# Designing a nanobody against a Rhodobacterales carrier domain

The target was a carrier domain-containing protein from Rhodobacterales, possibly a single domain of it. Its binding site was mostly helical, with a hydrophobic patch bordered by acidic residues. All structures and binding outcomes here were predicted computationally rather than measured.

Target sequence: MKSVRSVVIDALDSTIGIRSNPVFFDALTEGRDIELVALEVDSLTRFETLMQIEEALDIEIDDDEMMAQETLDGLIRYVEALAGRTAEVDA

Starting nanobody (VHH): QVQLQESGGGLVQPGGSLRLSCAASGSPVRNMGLGWYRQAPGKQRELVAAILANGRTSYADSVKGRFTISRDNAKNTVYLQMNSLKPEDTAVYYCTALNRRDSRSYWGQGTQVTVSS

Predicted structure:
């Protein structure tokens, strides 16, 4: 099973090419945080990214709550909590 | 490279209907997230309808129940059916696509929709 971090970064790579972006390359390889506003993601791209995360983890993410996250690490922690809550209910 | 060509805009009376078309070339639309944005003069551009790569749709509250986005994979075209049009729907409408193969967004040139008596 892929980690939540890998799923989120894979989704962003699919939609905005985050691994290929030199502005973010060093931060990603060093595990440093990234402010989500710096990604400059429009609404369609955001919905597509959210959909990929939801499908990969079999969870439902509220767009408003996704929008409330300020950093990549914050988003990852939020998604981890959702995935753990969903897995706990199914267990 | 993906290219998008919009058509179907025009002048219509309040309560009327229009269907916008967006023909895509360069990649199959079944692999894309697709949307329609609109921008009225002096306003920020807003997403009014989306159909995601997995087929899921989303609508702005202001158009829900009146607009329907659809995709025809055989024609490589996305549509926006606009019913019960209101003067506040007057805007330039832009077809957009997110191509997951190259991780890039593409935009059409826009088509004017004017709803006026």
């Amino acid at each position: 099973m892929k980690s939540v971090r890998s799923v989120v970064i894979d989704a962003l790579d699919s939609t905005i090419g985050i691994r290929s972006n030199p502005v973010f390359f060093d931060a990603l390889t060093e595990g440093r945080d990234i402010e989500l506003v710096a990604l400059e993601v429009d609404s369609l791209t955001r919905f597509e990214t959210l959909m990929q995360i939801e499908e990969a983890l079999d969870i439902e993410i509220d767009d408003d709550e996704m929008m409330a996250q300020e950093t990549l690490d914050g988003l990852i922690r939020y998604v981890e909590a959702l995935a753990g809550r969903t897995a706990e209910v199914d267990a | 490279q993906v290219q998008l060509q919009e058509s179907g805009g025009g002048l219509v009376q309040p309560g009327g209907s229009l269907r916008l078309s967006c023909a895509a070339s360069g990649s199959p639309v079944r692999n894309m997230g697709l949307g329609w944005y609109r921008q009225a003069p002096g306003k920020q551009r807003e997403l009014v309808a989306a159909i995601l790569a997995n087929g899921r749709t989303s609508y702005a509250d202001s158009v829900k129940g009146r607009f329907t986005i659809s995709r025809d994979n055989a024609k490589n075209t996305v549509y926006l059916q606009m019913n019960s049009l209101k003067p506040e729907d007057t805007a330039v409408y832009y077809c957009t696509a997110l191509n997951r193969r190259d991780s890039r967004s593409y935009w059409g040139q826009g088509t004017q929709v004017t709803v006026s008596s």

Numbering runs sequentially along each chain, without an antibody scheme. In the starting binder's framework, Tyr37 hydrogen-bonded to the backbone of target Ser43 and Leu44, and Leu47 lay against target Ser43 and Phe47. In CDR2, Leu52 covered target Phe47 and Met51, while Asn54 and Arg56 paired with target Glu55 and Glu54, respectively. CDR3 contributed Leu98, Ser103 and Arg100, the last forming a salt bridge with target Glu48.

Each mutant was made from the best design so far, called the incumbent, and compared with it.

## 1. Ser103Arg

Relative to the starting design, Ser103Arg made the nanobody a poorer predicted binder. In CDR3, Ser103 had hydrogen-bonded to the backbone of target Asp13 and Ser14. Arginine can pair with aspartate, but this mutant had no reliable pose in which to examine that possibility. The starting design stayed.

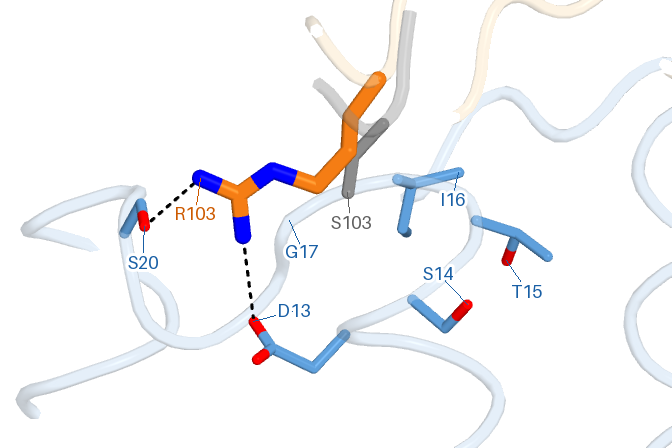
Ser103Arg beside target Asp13 to Gly17 and Ser20, with the old side chain gray, the new one orange and target residues blue. In every panel, a dashed line is a polar contact in that particular model; a bond that most other predictions lack is treated as absent in the text.

## 2. Ser58Leu

Following Ser58Leu, the complex showed severely impaired predicted binding. This CDR2 serine had only grazed target Phe47. Leucine would ordinarily suit an aromatic neighbor, yet the mutant could not be placed with confidence and was dropped. The contacts did not explain the loss.

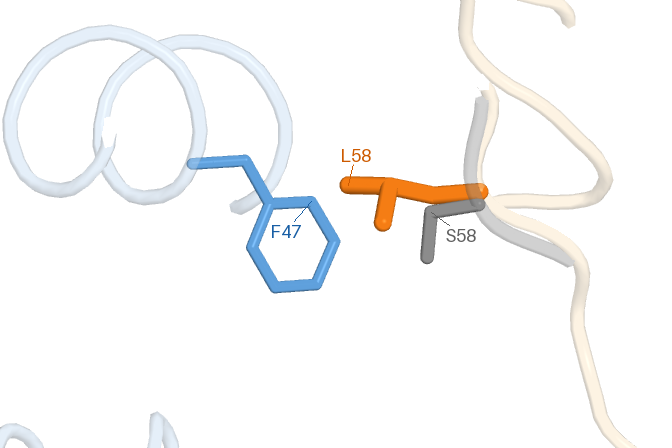
Ser58Leu near target Phe47, overlaid on the incumbent's pose.

## 3. Met32Arg

The computed effect of Met32Arg was a large reduction in target engagement. Met32, in CDR1, had made no steady target contact, and the mutant's pose was uncertain. Any cause may have been indirect, such as a change in loop shape. Methionine was retained.

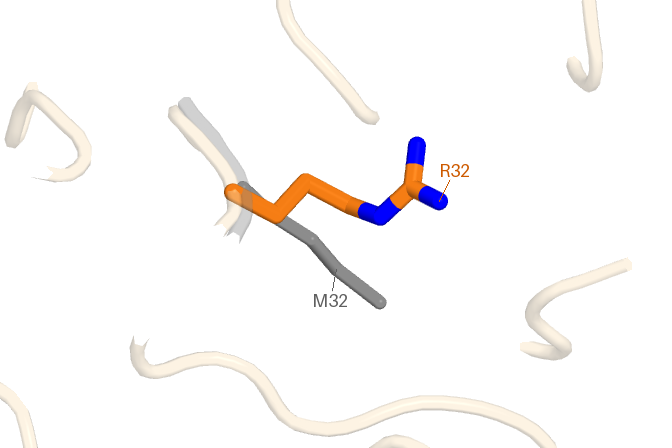
Met32Arg overlaid on the incumbent's pose, with no target residue close enough to draw.

## 4. Leu98Lys

Leu98Lys left the incumbent as much the better predicted binder. Leu98, in CDR3, had nestled against target Thr15, Thr45 and Glu48, whereas lysine gave no dependable pose. Despite the nearby glutamate, partly burying a charge may have cost more than ion pairing could repay.

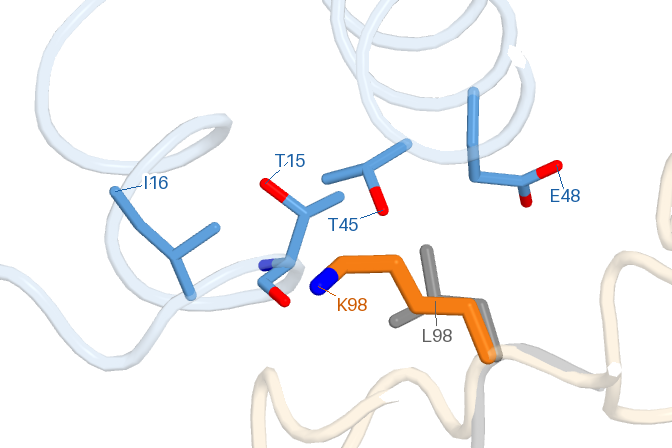
Leu98Lys among target Thr15, Ile16, Thr45 and Glu48, overlaid on the incumbent's pose.

## 5. Asn54Phe and Ser103Tyr

With Asn54Phe and Ser103Tyr installed, the nanobody was predicted to be a far inferior binder. Asn54 had rested on target Met51 and Glu55 and hydrogen-bonded to the latter, which a phenylalanine side chain cannot do. Tyrosine replaced the small serine that bonded to the target backbone. No clear pose emerged, the two effects could not be separated, and both substitutions were discarded.

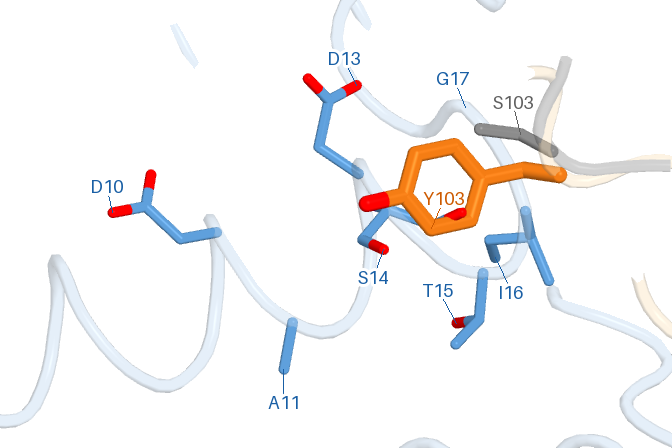
Ser103Tyr near target Asp10, Ala11 and Asp13 to Gly17, overlaid on the incumbent's pose.

## 6. Ser58Pro

The Ser58Pro mutant, set against the incumbent, was a much weaker predicted binder. Serine's faint contact with target Phe47 offered little to lose, yet the pose became uncertain. Proline restricts the backbone and lacks an amide hydrogen, so it may have distorted this end of CDR2. It was rejected.

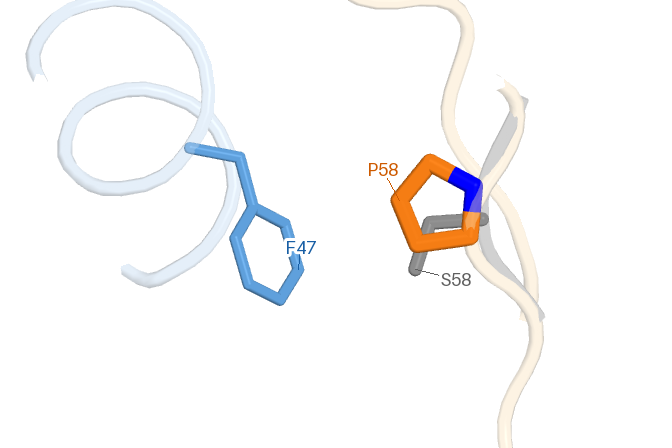
Ser58Pro near target Phe47, overlaid on the incumbent's pose.

## 7. Leu98Tyr

Relative to the incumbent, Leu98Tyr made a far poorer predicted binder. No trustworthy arrangement replaced leucine's packing against target Thr15, Thr45 and Glu48. Together with the lysine result, this suggested a space suited to a moderately sized aliphatic side chain. Leucine stayed.

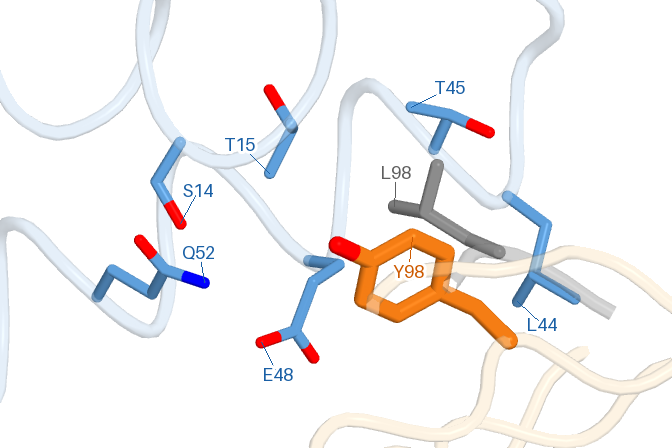
Leu98Tyr among target Ser14, Thr15, Leu44, Thr45, Glu48 and Gln52.

## 8. Asn54Lys and Ser103Gln

Following Asn54Lys and Ser103Gln, modelled binding was greatly impaired. Asn54 had hydrogen-bonded to target Glu55, and Ser103 to the backbone of target Asp13 and Ser14. Both replacements can donate hydrogen bonds, but their extra length may have spoiled the geometry. The pose was unresolved and neither could be blamed individually, so the cause remained open. The pair was dropped.

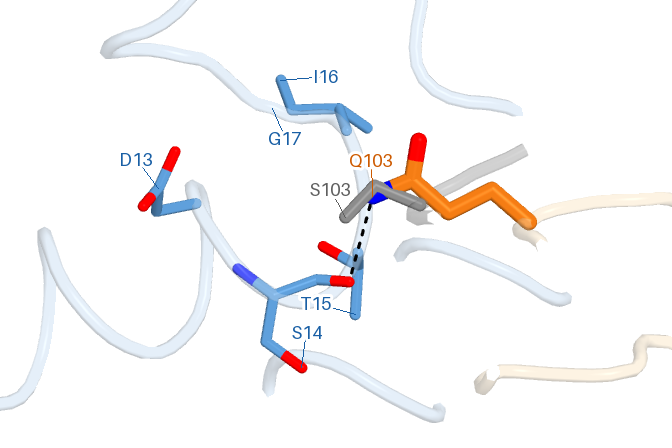
Ser103Gln beside target Asp13 to Gly17.

## 9. Leu34Lys and Thr96Met

Leu34Lys with Thr96Met sharply reduced predicted engagement. Leu34 in CDR1 and Thr96 in CDR3 had each just brushed target Leu44, and the mutant lacked a convincing pose. Added charge or bulk near that hydrophobic residue could have been responsible. Neither substitution was kept.

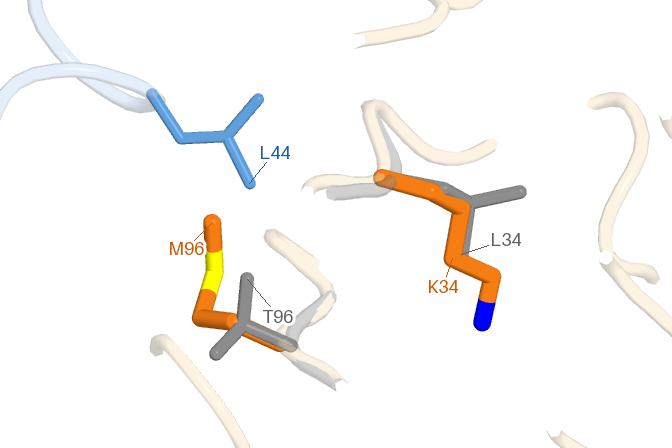
Thr96Met and Leu34Lys near target Leu44, overlaid on the incumbent's pose.

## 10. Gly33Ala

Gly33Ala outperformed the incumbent in predicted binding. This CDR1 glycine had scarcely reached target Leu44 and Glu48, whereas alanine packed against both. Binder Leu47 also gained contact with target Leu44, while binder Arg100 lost its packing on target Gln52. The added methyl group probably filled a small gap. This mutant became the incumbent.

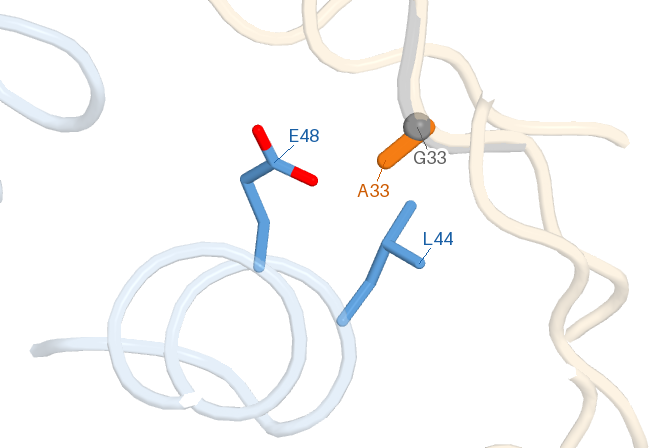
Gly33Ala beside target Leu44 and Glu48.

## 11. Ser103Arg on the Ala33 background

With Ser103Arg installed in the new incumbent, the binder was predicted to be inferior. Serine had bonded to the backbone of target Asp13 and Ser14 and, in this background, touched target Ile16. Arginine instead formed a salt bridge with Asp13 and leaned on Ser14, while binder Leu47 lost contact with target Leu44. The ion pair apparently did not repay these losses, and the incumbent stood.

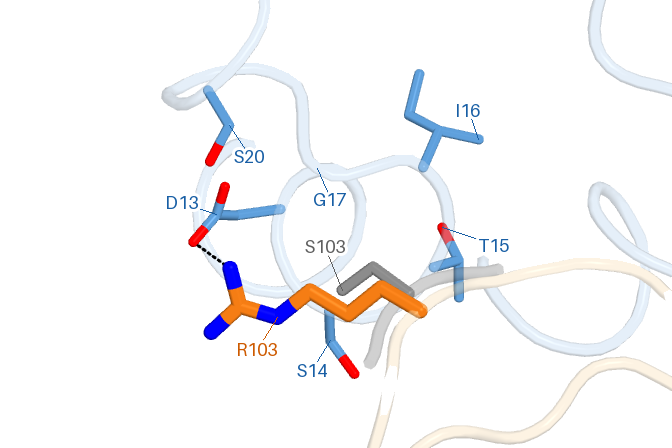
Ser103Arg beside target Asp13 to Gly17 and Ser20.

## 12. Ala50Tyr and Leu98His

The mutant carrying Ala50Tyr and Leu98His was a much weaker predicted binder than the incumbent. Ala50, in CDR2, had sat against target Phe47, where tyrosine may have been too large. Histidine put a polar ring where leucine had met target Thr15, Thr45 and Glu48. Either could have accounted for the lack of a reliable pose, and both were discarded.

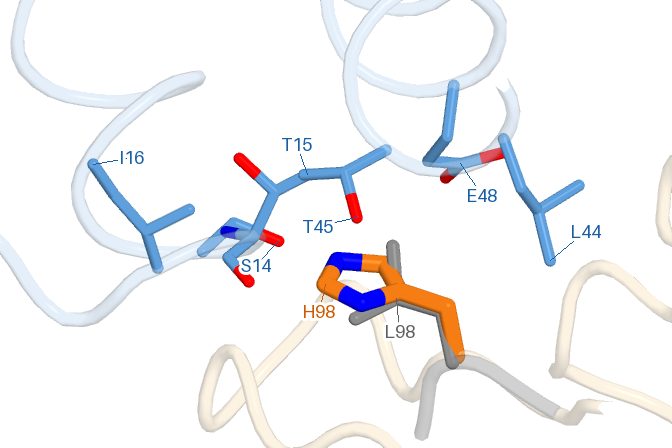
Leu98His among target Ser14 to Ile16, Leu44, Thr45 and Glu48, overlaid on the incumbent's pose.

## 13. Leu34Arg and Asn54Gly

Together, Leu34Arg and Asn54Gly made the nanobody a far poorer predicted binder. Arginine introduced charge near target Leu44, and glycine removed the side chain at a position that had hydrogen-bonded to target Glu55. The complex could not be modelled confidently, and each substitution's share was unknown. The incumbent was unchanged.

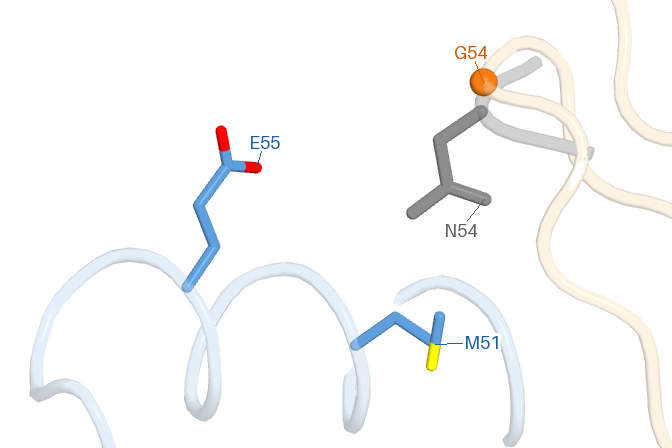
Asn54Gly beside target Met51 and Glu55.

## 14. Ala53Ser

Following Ala53Ser, the complex showed improved predicted binding. In the incumbent, this CDR2 alanine had no steady target contact, although its backbone had bonded to target Glu48 in the starting design. Serine hydrogen-bonded to Glu48 through both backbone and side chain, and binder Arg56 regained packing on target Met51. A short hydroxyl donor plausibly helped hold the loop against the carboxylate. Ser53 was carried forward with Ala33.

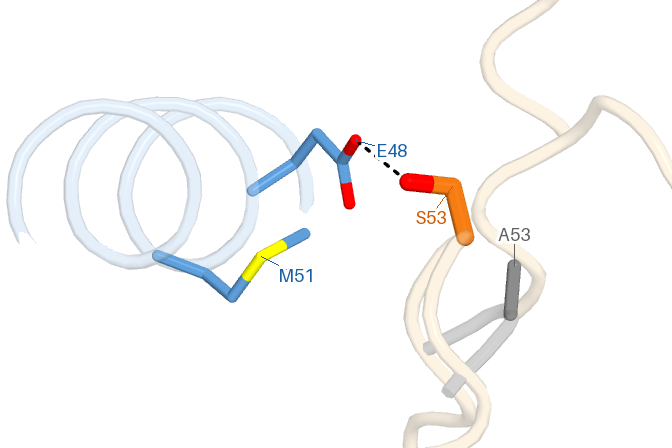
Ala53Ser beside target Glu48 and Met51.

## 15. Ser105Tyr

Ser105Tyr reduced computed engagement relative to the incumbent. This CDR3 serine had only skimmed target Asp42 and Thr45. Tyrosine hydrogen-bonded to Asp42 and packed against it and target Leu44. Elsewhere, binder Tyr37 gained a hydrogen bond to Asp42 and binder Ser58 settled on target Phe47, but binder Ser103 lost contact with target Ile16. These mostly added contacts did not explain the decline, a reminder that a busier interface need not be a better one. Serine was retained.

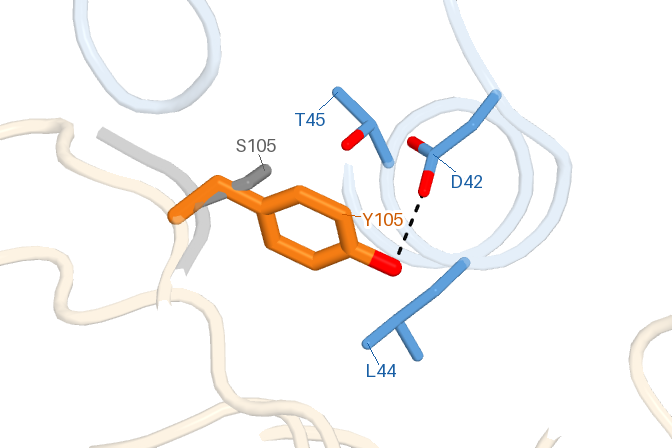
Ser105Tyr beside target Asp42, Leu44 and Thr45.

## 16. Leu34Pro

After Leu34Pro, the incumbent remained by far the better predicted binder. Leucine's contact with target Leu44 had been marginal, yet the mutant had no well-defined pose. Alongside the paired lysine and arginine substitutions, this suggested that Leu34 supported the nanobody's own structure beneath the interface.

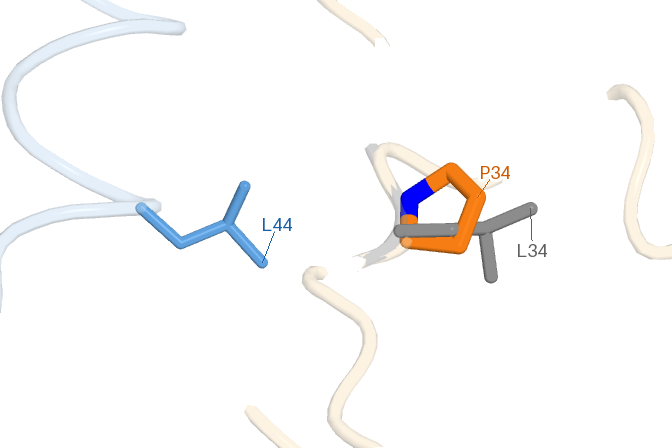
Leu34Pro near target Leu44, overlaid on the incumbent's pose.

## 17. Ser58Tyr and Ser103Arg

With Ser58Tyr and Ser103Arg installed, the nanobody was predicted to be a superior binder. Tyr58 packed against target Phe47, which serine had hardly reached, and the two aromatic rings may have suited each other. Ser103 had contacted target Asp13, Ser14 and Ile16. Arg103 kept the hydrogen bond to the Asp13 backbone, added a salt bridge to that residue, lay along target Ser14 to Gly17 and hydrogen-bonded to target Ser20.

Arginine alone had lost twice, but was never tried alone after Ser53 arrived, and Tyr58 was never isolated. The gain therefore belonged to the pair, and both were kept.

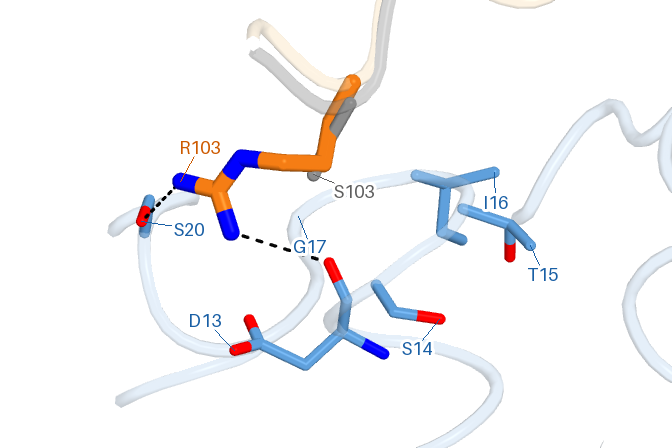
Ser103Arg beside target Asp13 to Gly17 and Ser20.

## What this target wanted from a binder

The best design combined Gly33Ala, Ala53Ser, Ser58Tyr and Ser103Arg. It was predicted to bind far better than the starting nanobody, through a confidently modelled interface.

Final sequence: QVQLQESGGGLVQPGGSLRLSCAASGSPVRNMALGWYRQAPGKQRELVAAILSNGRTYYADSVKGRFTISRDNAKNTVYLQMNSLKPEDTAVYYCTALNRRDRRSYWGQGTQVTVSS

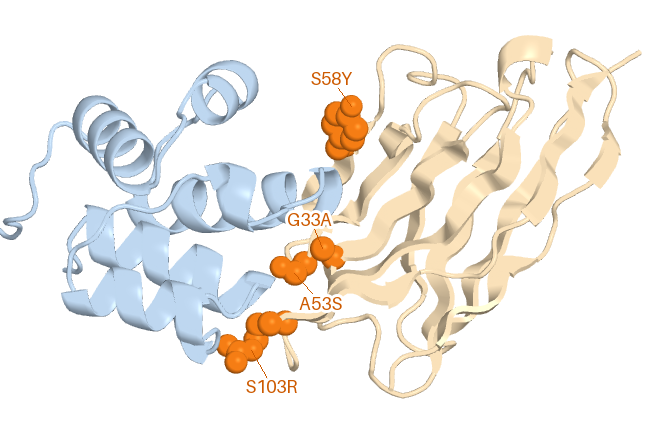
The final complex, with the target pale blue, the binder pale orange and side chains that differ from the start as orange spheres.

The predictions favored close hydrophobic cover of target Leu44, Phe47 and Met51, supplied by a small alanine at binder position 33, leucines at 47 and 52, and an aromatic ring at 58. Binder Leu98 provided aliphatic packing against target Thr15, Thr45 and Glu48.

Around this patch, they favored hydrogen-bond donors and positive charges facing the target's acids. Binder Ser53 and Arg100 met target Glu48, binder Tyr37 met Asp42, binder Asn54 met Glu55, and binder Arg56 met Glu54. Arg103, opposite target Asp13, was favored only in the design that also held Ser53 and Tyr58. The roles of binder positions 37, 47, 52, 56 and 100 rested on modelled contacts alone, since none was varied.

The predictions argued against lysine or tyrosine at binder position 98, proline at 34 or 58, leucine at 58, arginine at 32 and tyrosine at 105. Charge at 34, replacement of Asn54, extra bulk at 50 or 96, histidine at 98, and tyrosine or glutamine at 103 appeared only in losing pairs, so those warnings were less certain.